The target is a plasmid stabilization system protein from Parabacteroides.

Target sequence: MDIYFTPLAQERLDDIVEYLDITWGKVIKKNFLSEITRCLKLISITPDLFPLFEDSQEVRQCLITYYNTMYYRVKNNQIQILTIWDNRMDPQTLKFILSEFD

Starting minibinder sequence: NSRRKRRRLRETLDNTDEMVEYFDFASRYGNFSRRQLASLFEAFARYIRREFRAAGGDDDEFDDALDDLADQFADLGFGEFRRLL

The two are predicted to dock like this:
């Protein structure tokens, strides 16, 4: 099953990677990318492994680090990475963002 | 062939170890309910059952793998999840 990053998810990933590289350096950036890779591996092995987001019937969440969560769904025989979220931000903004993929 | 079976079973167990590492991390730092954590354990058990059957594993290998999973969860403080097997 193929993995597809939405344009939003790709933008969020690029922004986080740039921030970590500039602020904390290459080691911290590489560690974050390793945690993403681990999450993607586990999702690929068992796409229904991780818990559903709230009362959603399709959107699931995988904790990447203390600060970041990957939101994804299985649709059209794809694993669709919808966004990479900063867990410190307003949860109502997350709900709005995820509702736009309906 | 028995070499291919052993490789697949070992890969399954290695993946399970990685899943348990995720569980340990998520249980400490995530805002997951006890029900959500139980569903992770159940999903890990389903993964083991599926992959062992696909690799041609016997009942003893299957029971050993599930017992090992339950032992790992007991070590993390979730011994009661063994009941979900």
């Amino acid at each position: 099953m193929d993995i597809y990053f939405t344009p939003l998810a790709q933008e969020r990933l690029d922004d986080i990677v740039e921030y970590l590289d500039i602020t904390w350096g290459k080691v911290i950036k590489k560690n974050f990318l390793s945690e993403i890779t681990r999450c993607l591996k586990l999702i690929s092995i068992t796409p229904d492994l991780f818990p559903l987001f709230e009362d959603s019937q399709e959107v699931r969440q995988c904790l990447i680090t203390y600060y970041n969560t990957m939101y994804y769904r299985v649709k059209n025989n794809q694993i669709q990475i919808l966004t990479i979220w900063d867990n410190r931000m307003d949860p109502q903004t997350l709900k709005f963002i995820l509702s736009e993929f309906d | 062939n028995s070499r291919r079976k052993r490789r697949r079973l070992r890969e399954t167990l290695d993946n399970t170890d990685e899943m348990v590492e995720y569980f340990d991390f998520a249980s400490r730092y995530g805002n997951f309910s006890r029900r959500q954590l139980a569903s992770l354990f159940e999903a890990f058990a389903r993964y083991i059952r599926r992959e062992f059957r696909a690799a041609g594993g016997d009942d003893d290998e299957f029971d050993d793998a599930l017992d090992d999973l339950a032992d790992q969860f007991a070590d993390l403080g979730f011994g009661e999840f063994r009941r979900l097997l």

All structures and outcomes described here are computed predictions, not measurements.

## Glu21→Asp and Phe62→Ile

Binder Glu21, in helix 1, only grazes target Arg38, while Phe62, in helix 3, has no lasting contact with the target. The double change to Asp21 and Ile62 is predicted to help binding. The new residues are just as peripheral, and binder Met19 loses target Leu42, so the contacts do not explain the gain. Both substitutions enter the parent sequence, the best design so far, on which each new variant is built.

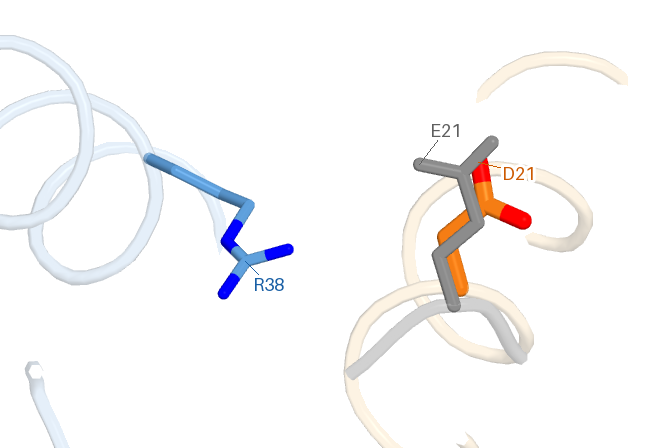
Glu21→Asp beside target Arg38, with the old side chain gray, the new one orange and the target blue. Throughout, dashed lines are the polar contacts of just the one model drawn; the text follows the consensus of the predictions, so the two can differ.

## Asp21→Glu and Tyr22→Arg

This variant restores Glu21 and puts arginine in place of Tyr22, which lies against target Leu42, Phe50, Cys62 and Leu63 and hydrogen-bonds to the Leu63 backbone. If tested, it is expected to come out far behind the parent sequence. Glu21 forms a salt bridge with target Arg38, and Arg22 with target Glu35. However, Arg22 gives up most of the tyrosine's packing and brings positive charge near Arg38, costs that probably outweigh the new bridges.

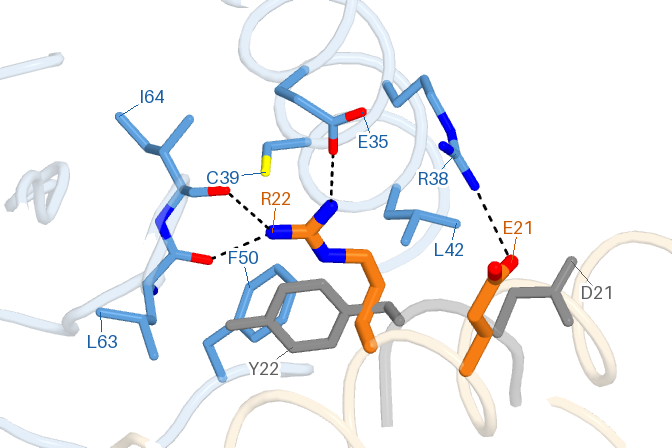
Tyr22→Arg and Asp21→Glu with target Glu35, Arg38, Leu42 and Leu63.

## Glu18→Phe

Binder Glu18 rests against target Lys41 and Leu42 and forms a salt bridge with the lysine. Predicted affinity with Glu18→Phe shows a decline from the parent sequence. The ring touches target Arg38, Lys41 and Leu42, but this packing apparently cannot replace the charge pairing.

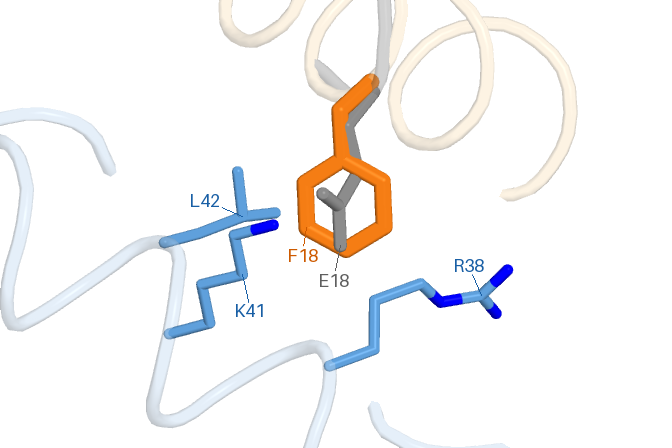
Glu18→Phe with target Arg38, Lys41 and Leu42.

## Tyr22→Trp

A larger ring replaces binder Tyr22 on the hydrophobic patch around target Leu42 and Phe50. Here Tyr22→Trp keeps predicted binding about steady. Tryptophan retains most of the packing and the hydrogen bond to the target Leu63 backbone, which likely makes it an adequate stand-in. The parent sequence keeps tyrosine.

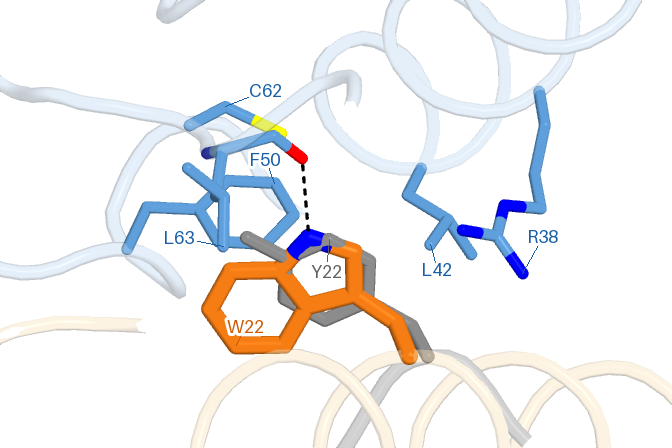
Tyr22→Trp with target Leu42, Phe50, Cys62 and Leu63.

## Met19→Trp and Arg50→His

Binder Met19 sits against target Leu49, and Arg50, in helix 2, brushes target Ile45 and Thr46. The change to Trp19 and His50 is predicted to hurt binding severely. No reliable bound arrangement emerges, so the new contacts are unknown. Tryptophan may be too bulky here, though the two effects cannot be separated.

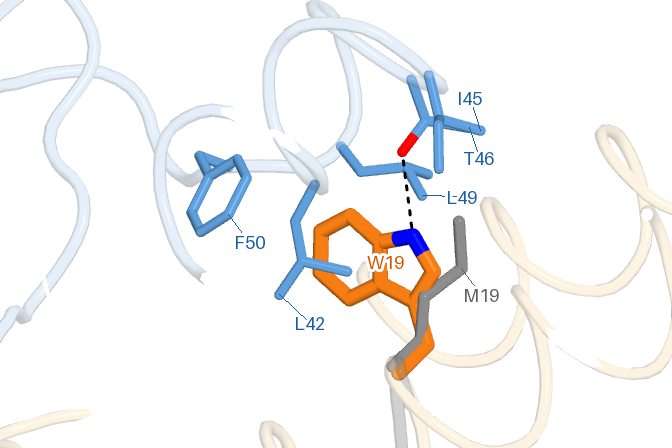
Met19→Trp with target Leu42, Ile45, Thr46 and Leu49.

## Glu18→Gln and Tyr47→Gly

Binder Glu18 pairs with target Lys41, and Tyr47, in helix 2, covers target Ile45. If tested, the variant with Gln18 and Gly47 is expected to fall far behind the parent sequence. The binder cannot be placed with confidence. Glutamine removes a charge, while glycine removes a ring and tends to destabilize helices, so either could be responsible.

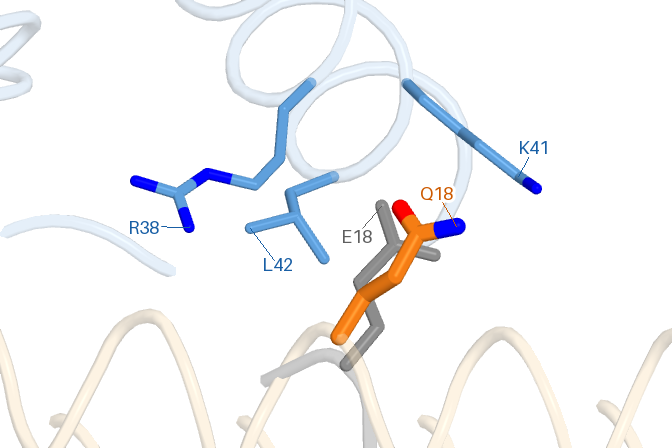
Glu18→Gln with target Arg38, Lys41 and Leu42.

## Tyr22→Arg

Arginine again replaces binder Tyr22 on the patch around target Leu42 and Phe50, this time with Asp21 unchanged. The computed affinity shows a steep decline from the parent sequence. There is no dependable complex to inspect, but Tyr22→Arg alone is enough for a large loss, plausibly because a positive side chain suits neither that patch nor nearby target Arg38.

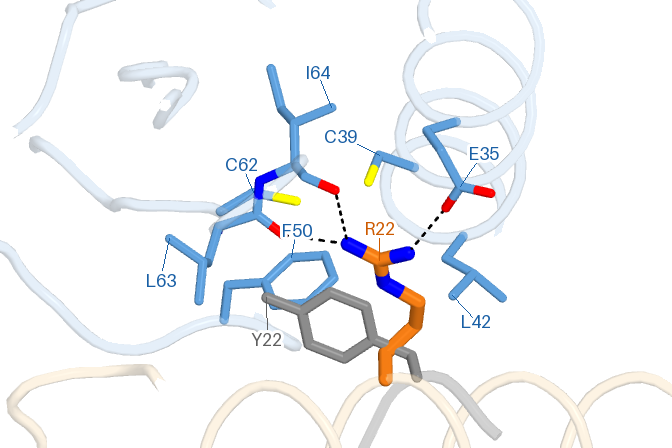
Tyr22→Arg with target Glu35, Leu42, Phe50 and Leu63.

## Arg50→Ser

Binder Arg50 makes only glancing contact with target Ile45 and Thr46. Here Arg50→Ser leaves modelled binding essentially steady. Serine has no persistent partner on the target, which suggests that the arginine contributes little. The substitution is not carried forward.

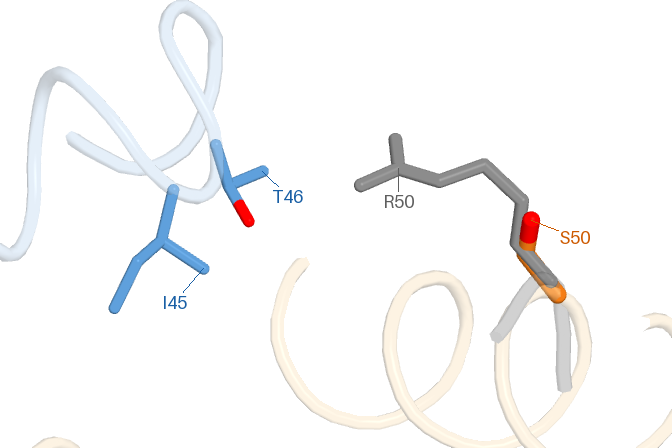
Arg50→Ser with target Ile45 and Thr46.

## Tyr22→Leu and Phe25→Ser

Binder Tyr22 occupies the hydrophobic patch, and Phe25, one helical turn away, lies along target strand residues Leu63, Ile64 and Thr65. The change to Leu22 and Ser25 is predicted to hurt binding badly. The binder's position becomes uncertain. Shrinking both side chains may remove too much contact surface, but neither substitution can be blamed alone.

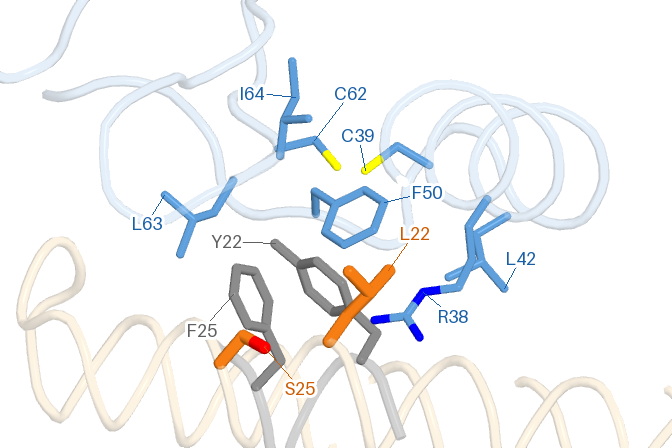
Tyr22→Leu and Phe25→Ser with target Leu42, Phe50, Leu63 and Ile64.

## Ala43→His

Binder Ala43, in helix 2, sets its methyl group against target Leu49. If Ala43→His is tested, it is expected to trail the parent sequence by a wide margin. Histidine touches target Asp48 and Leu49 and hydrogen-bonds to the Asp48 backbone, while binder Met19 shifts from Leu49 to Leu42. The larger side chain probably disturbs a close fit, a reminder that added contacts need not improve an interface.

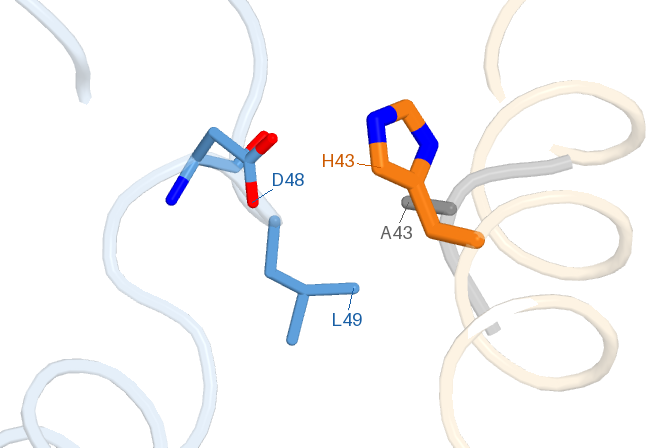
Ala43→His with target Asp48 and Leu49.

## Phe25→Gln

A polar amide replaces the binder ring that lies on target Leu63, Ile64 and Thr65. Predicted affinity with Phe25→Gln shows an improvement over the parent sequence. Gln25 hydrogen-bonds to Glu35 and Arg38 on the target helix, likely suiting them because an amide can both donate and accept. The target strand stays covered, as binder Tyr29 picks up Leu63 and Thr65 and binder Asn31 reaches Leu63. Gln25 joins the parent sequence.

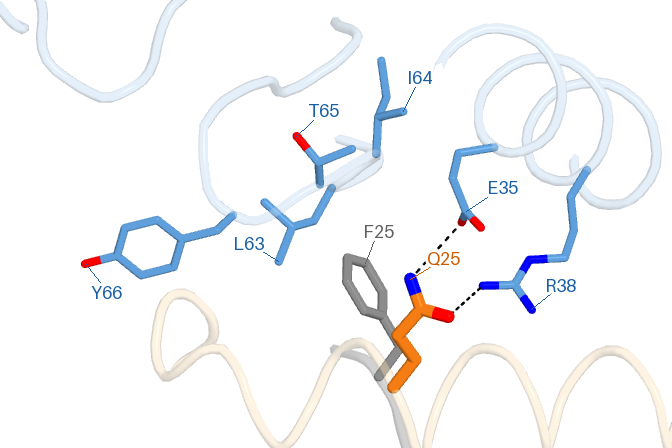
Phe25→Gln with target Glu35, Arg38, Leu63 and Thr65.

## Phe44→Ile

Binder Phe44, in helix 2, presses against target Leu49. Here Phe44→Ile raises predicted binding. Isoleucine only skims Leu49, but binder Met19 gains contact with target Thr46. The smaller residue may let its neighbors settle more closely onto the target. Ile44 is carried forward.

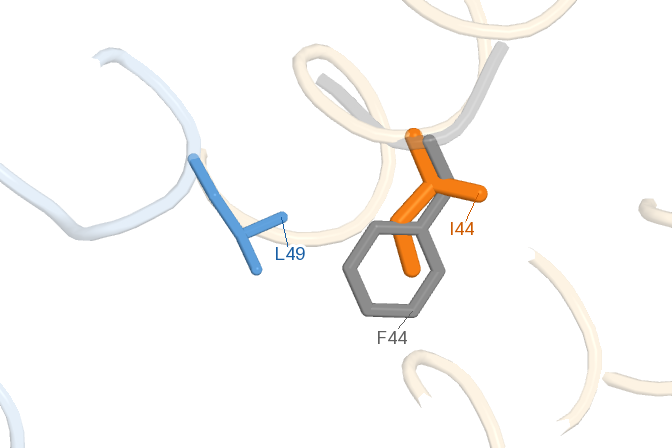
Phe44→Ile with target Leu49.

## Leu40→Ile

Binder Leu40 spans target loop residues Leu49, Phe50 and Pro51. The Leu40→Ile change is predicted to be roughly neutral for binding. Isoleucine keeps only Pro51, but binder Phe23 takes over Leu49 and Phe50, which may compensate. The parent sequence retains leucine.

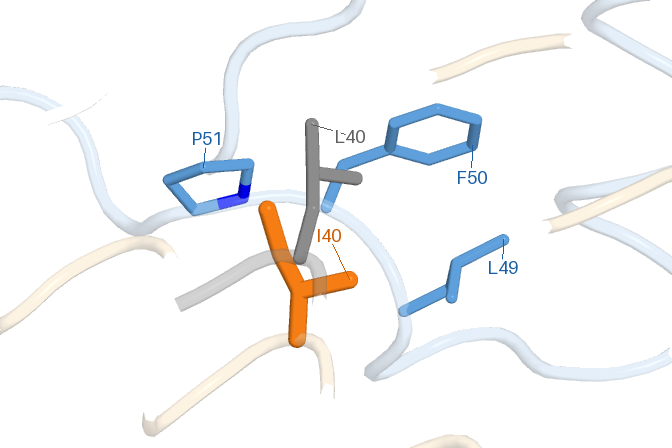
Leu40→Ile with target Leu49, Phe50 and Pro51.

## Met19→Tyr and Ile44→Leu

Binder Met19 now nestles among target Ile45, Thr46 and Leu49, with Ile44 at the edge of Leu49. If tested, the variant with Tyr19 and Leu44 is expected to finish far behind the parent sequence. Tyr19 hydrogen-bonds to target Thr46 and the Leu42 backbone, and Leu44 meets Leu49. Elsewhere, binder Gln25 loses its hydrogen bond to target Glu35, and binder Arg46 its salt bridge to target Asp48. Crowding near Leu49, from either substitution, may displace these polar pairs.

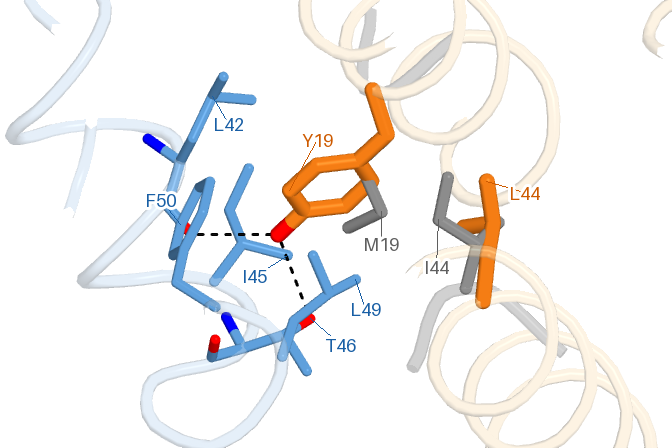
Met19→Tyr and Ile44→Leu with target Leu42, Ile45, Thr46 and Leu49.

## Tyr22→Trp and Gln36→Trp

Tryptophans replace binder Tyr22, on the hydrophobic patch, and Gln36, which touches target Pro51. The modelled affinity shows a large decline from the parent sequence. Trp22 keeps most of the tyrosine's contacts and Trp36 adds target Gln61, but binder Met19, Gln25 and Asn31 lose contacts. Since Trp22 alone is tolerated in an earlier parent sequence, bulk at position 36, or the combination, is the likelier cause.

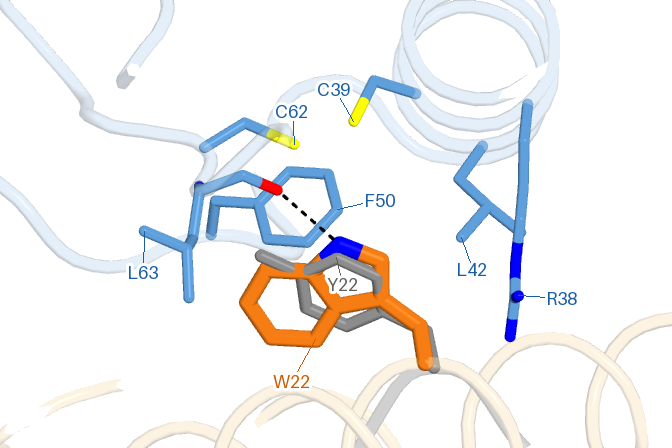
Tyr22→Trp with target Arg38, Leu42, Phe50 and Leu63.

## Tyr22→Glu and Leu40→Met

Binder Tyr22 touches target Arg38 as well as the hydrophobic patch, and Leu40 lies across target Leu49, Phe50 and Pro51. Here Tyr22→Glu with Leu40→Met keeps predicted binding about steady. Met40 covers the same loop residues. Glu22 still touches target Leu42 and Phe50 and forms a salt bridge with Arg38, which may offset its closeness to target Glu35 and the loss of binder Gln25's hydrogen bonds. Neither substitution is kept.

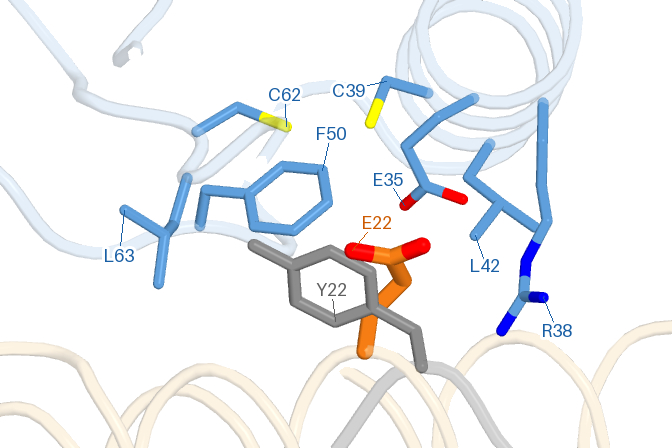
Tyr22→Glu with target Glu35, Arg38, Leu42 and Phe50.

## What the predictions favor

The best design carries Glu21→Asp, Phe25→Gln, Phe44→Ile and Phe62→Ile. Its interface is confidently modelled, and it is predicted to bind far better than the start.

Final sequence: NSRRKRRRLRETLDNTDEMVDYFDQASRYGNFSRRQLASLFEAIARYIRREFRAAGGDDDEIDDALDDLADQFADLGFGEFRRLL

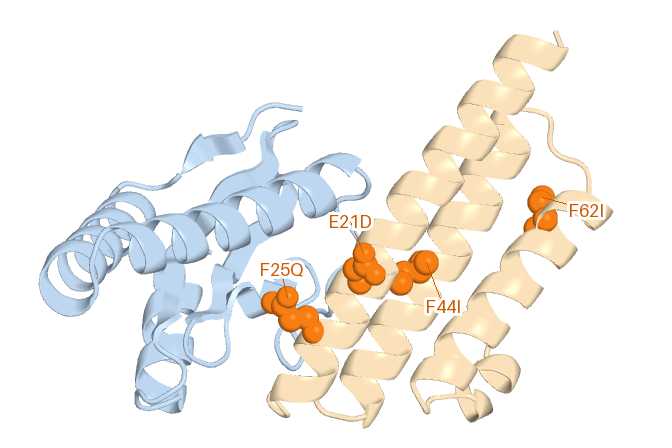
The whole final complex, with the target pale blue, the binder pale orange and the side chains that differ from the start as orange spheres.

The predictions favor a binder that covers the target's hydrophobic surface, around Leu42, Ile45, Leu49, Phe50 and Leu63, and complements the charges beside it. On binder helix 1, that means an acidic residue at 18 for target Lys41, a flexible methionine at 19, and glutamine at 25 for target Glu35 and Arg38. Position 22 suits tyrosine or tryptophan, although a ring is not essential, since glutamate holds level alongside Met40. Binder Tyr29, Asn31 and Phe32 cover the target strand.

On helix 2, the predictions favor modest aliphatic side chains at 40 and 44 and a small one at 43, facing the target's Leu49 loop. The best design also keeps Arg46 opposite target Asp48 and Tyr47 on target Ile45, whereas binder position 50 seems to matter little.

The clearest things to avoid are arginine at 22, phenylalanine in place of the charge at 18, and a residue as large as histidine at 43. Large rings at 19 or 36, glycine at 47, and shrinking 22 and 25 together also look unfavorable, though that evidence comes only from paired substitutions.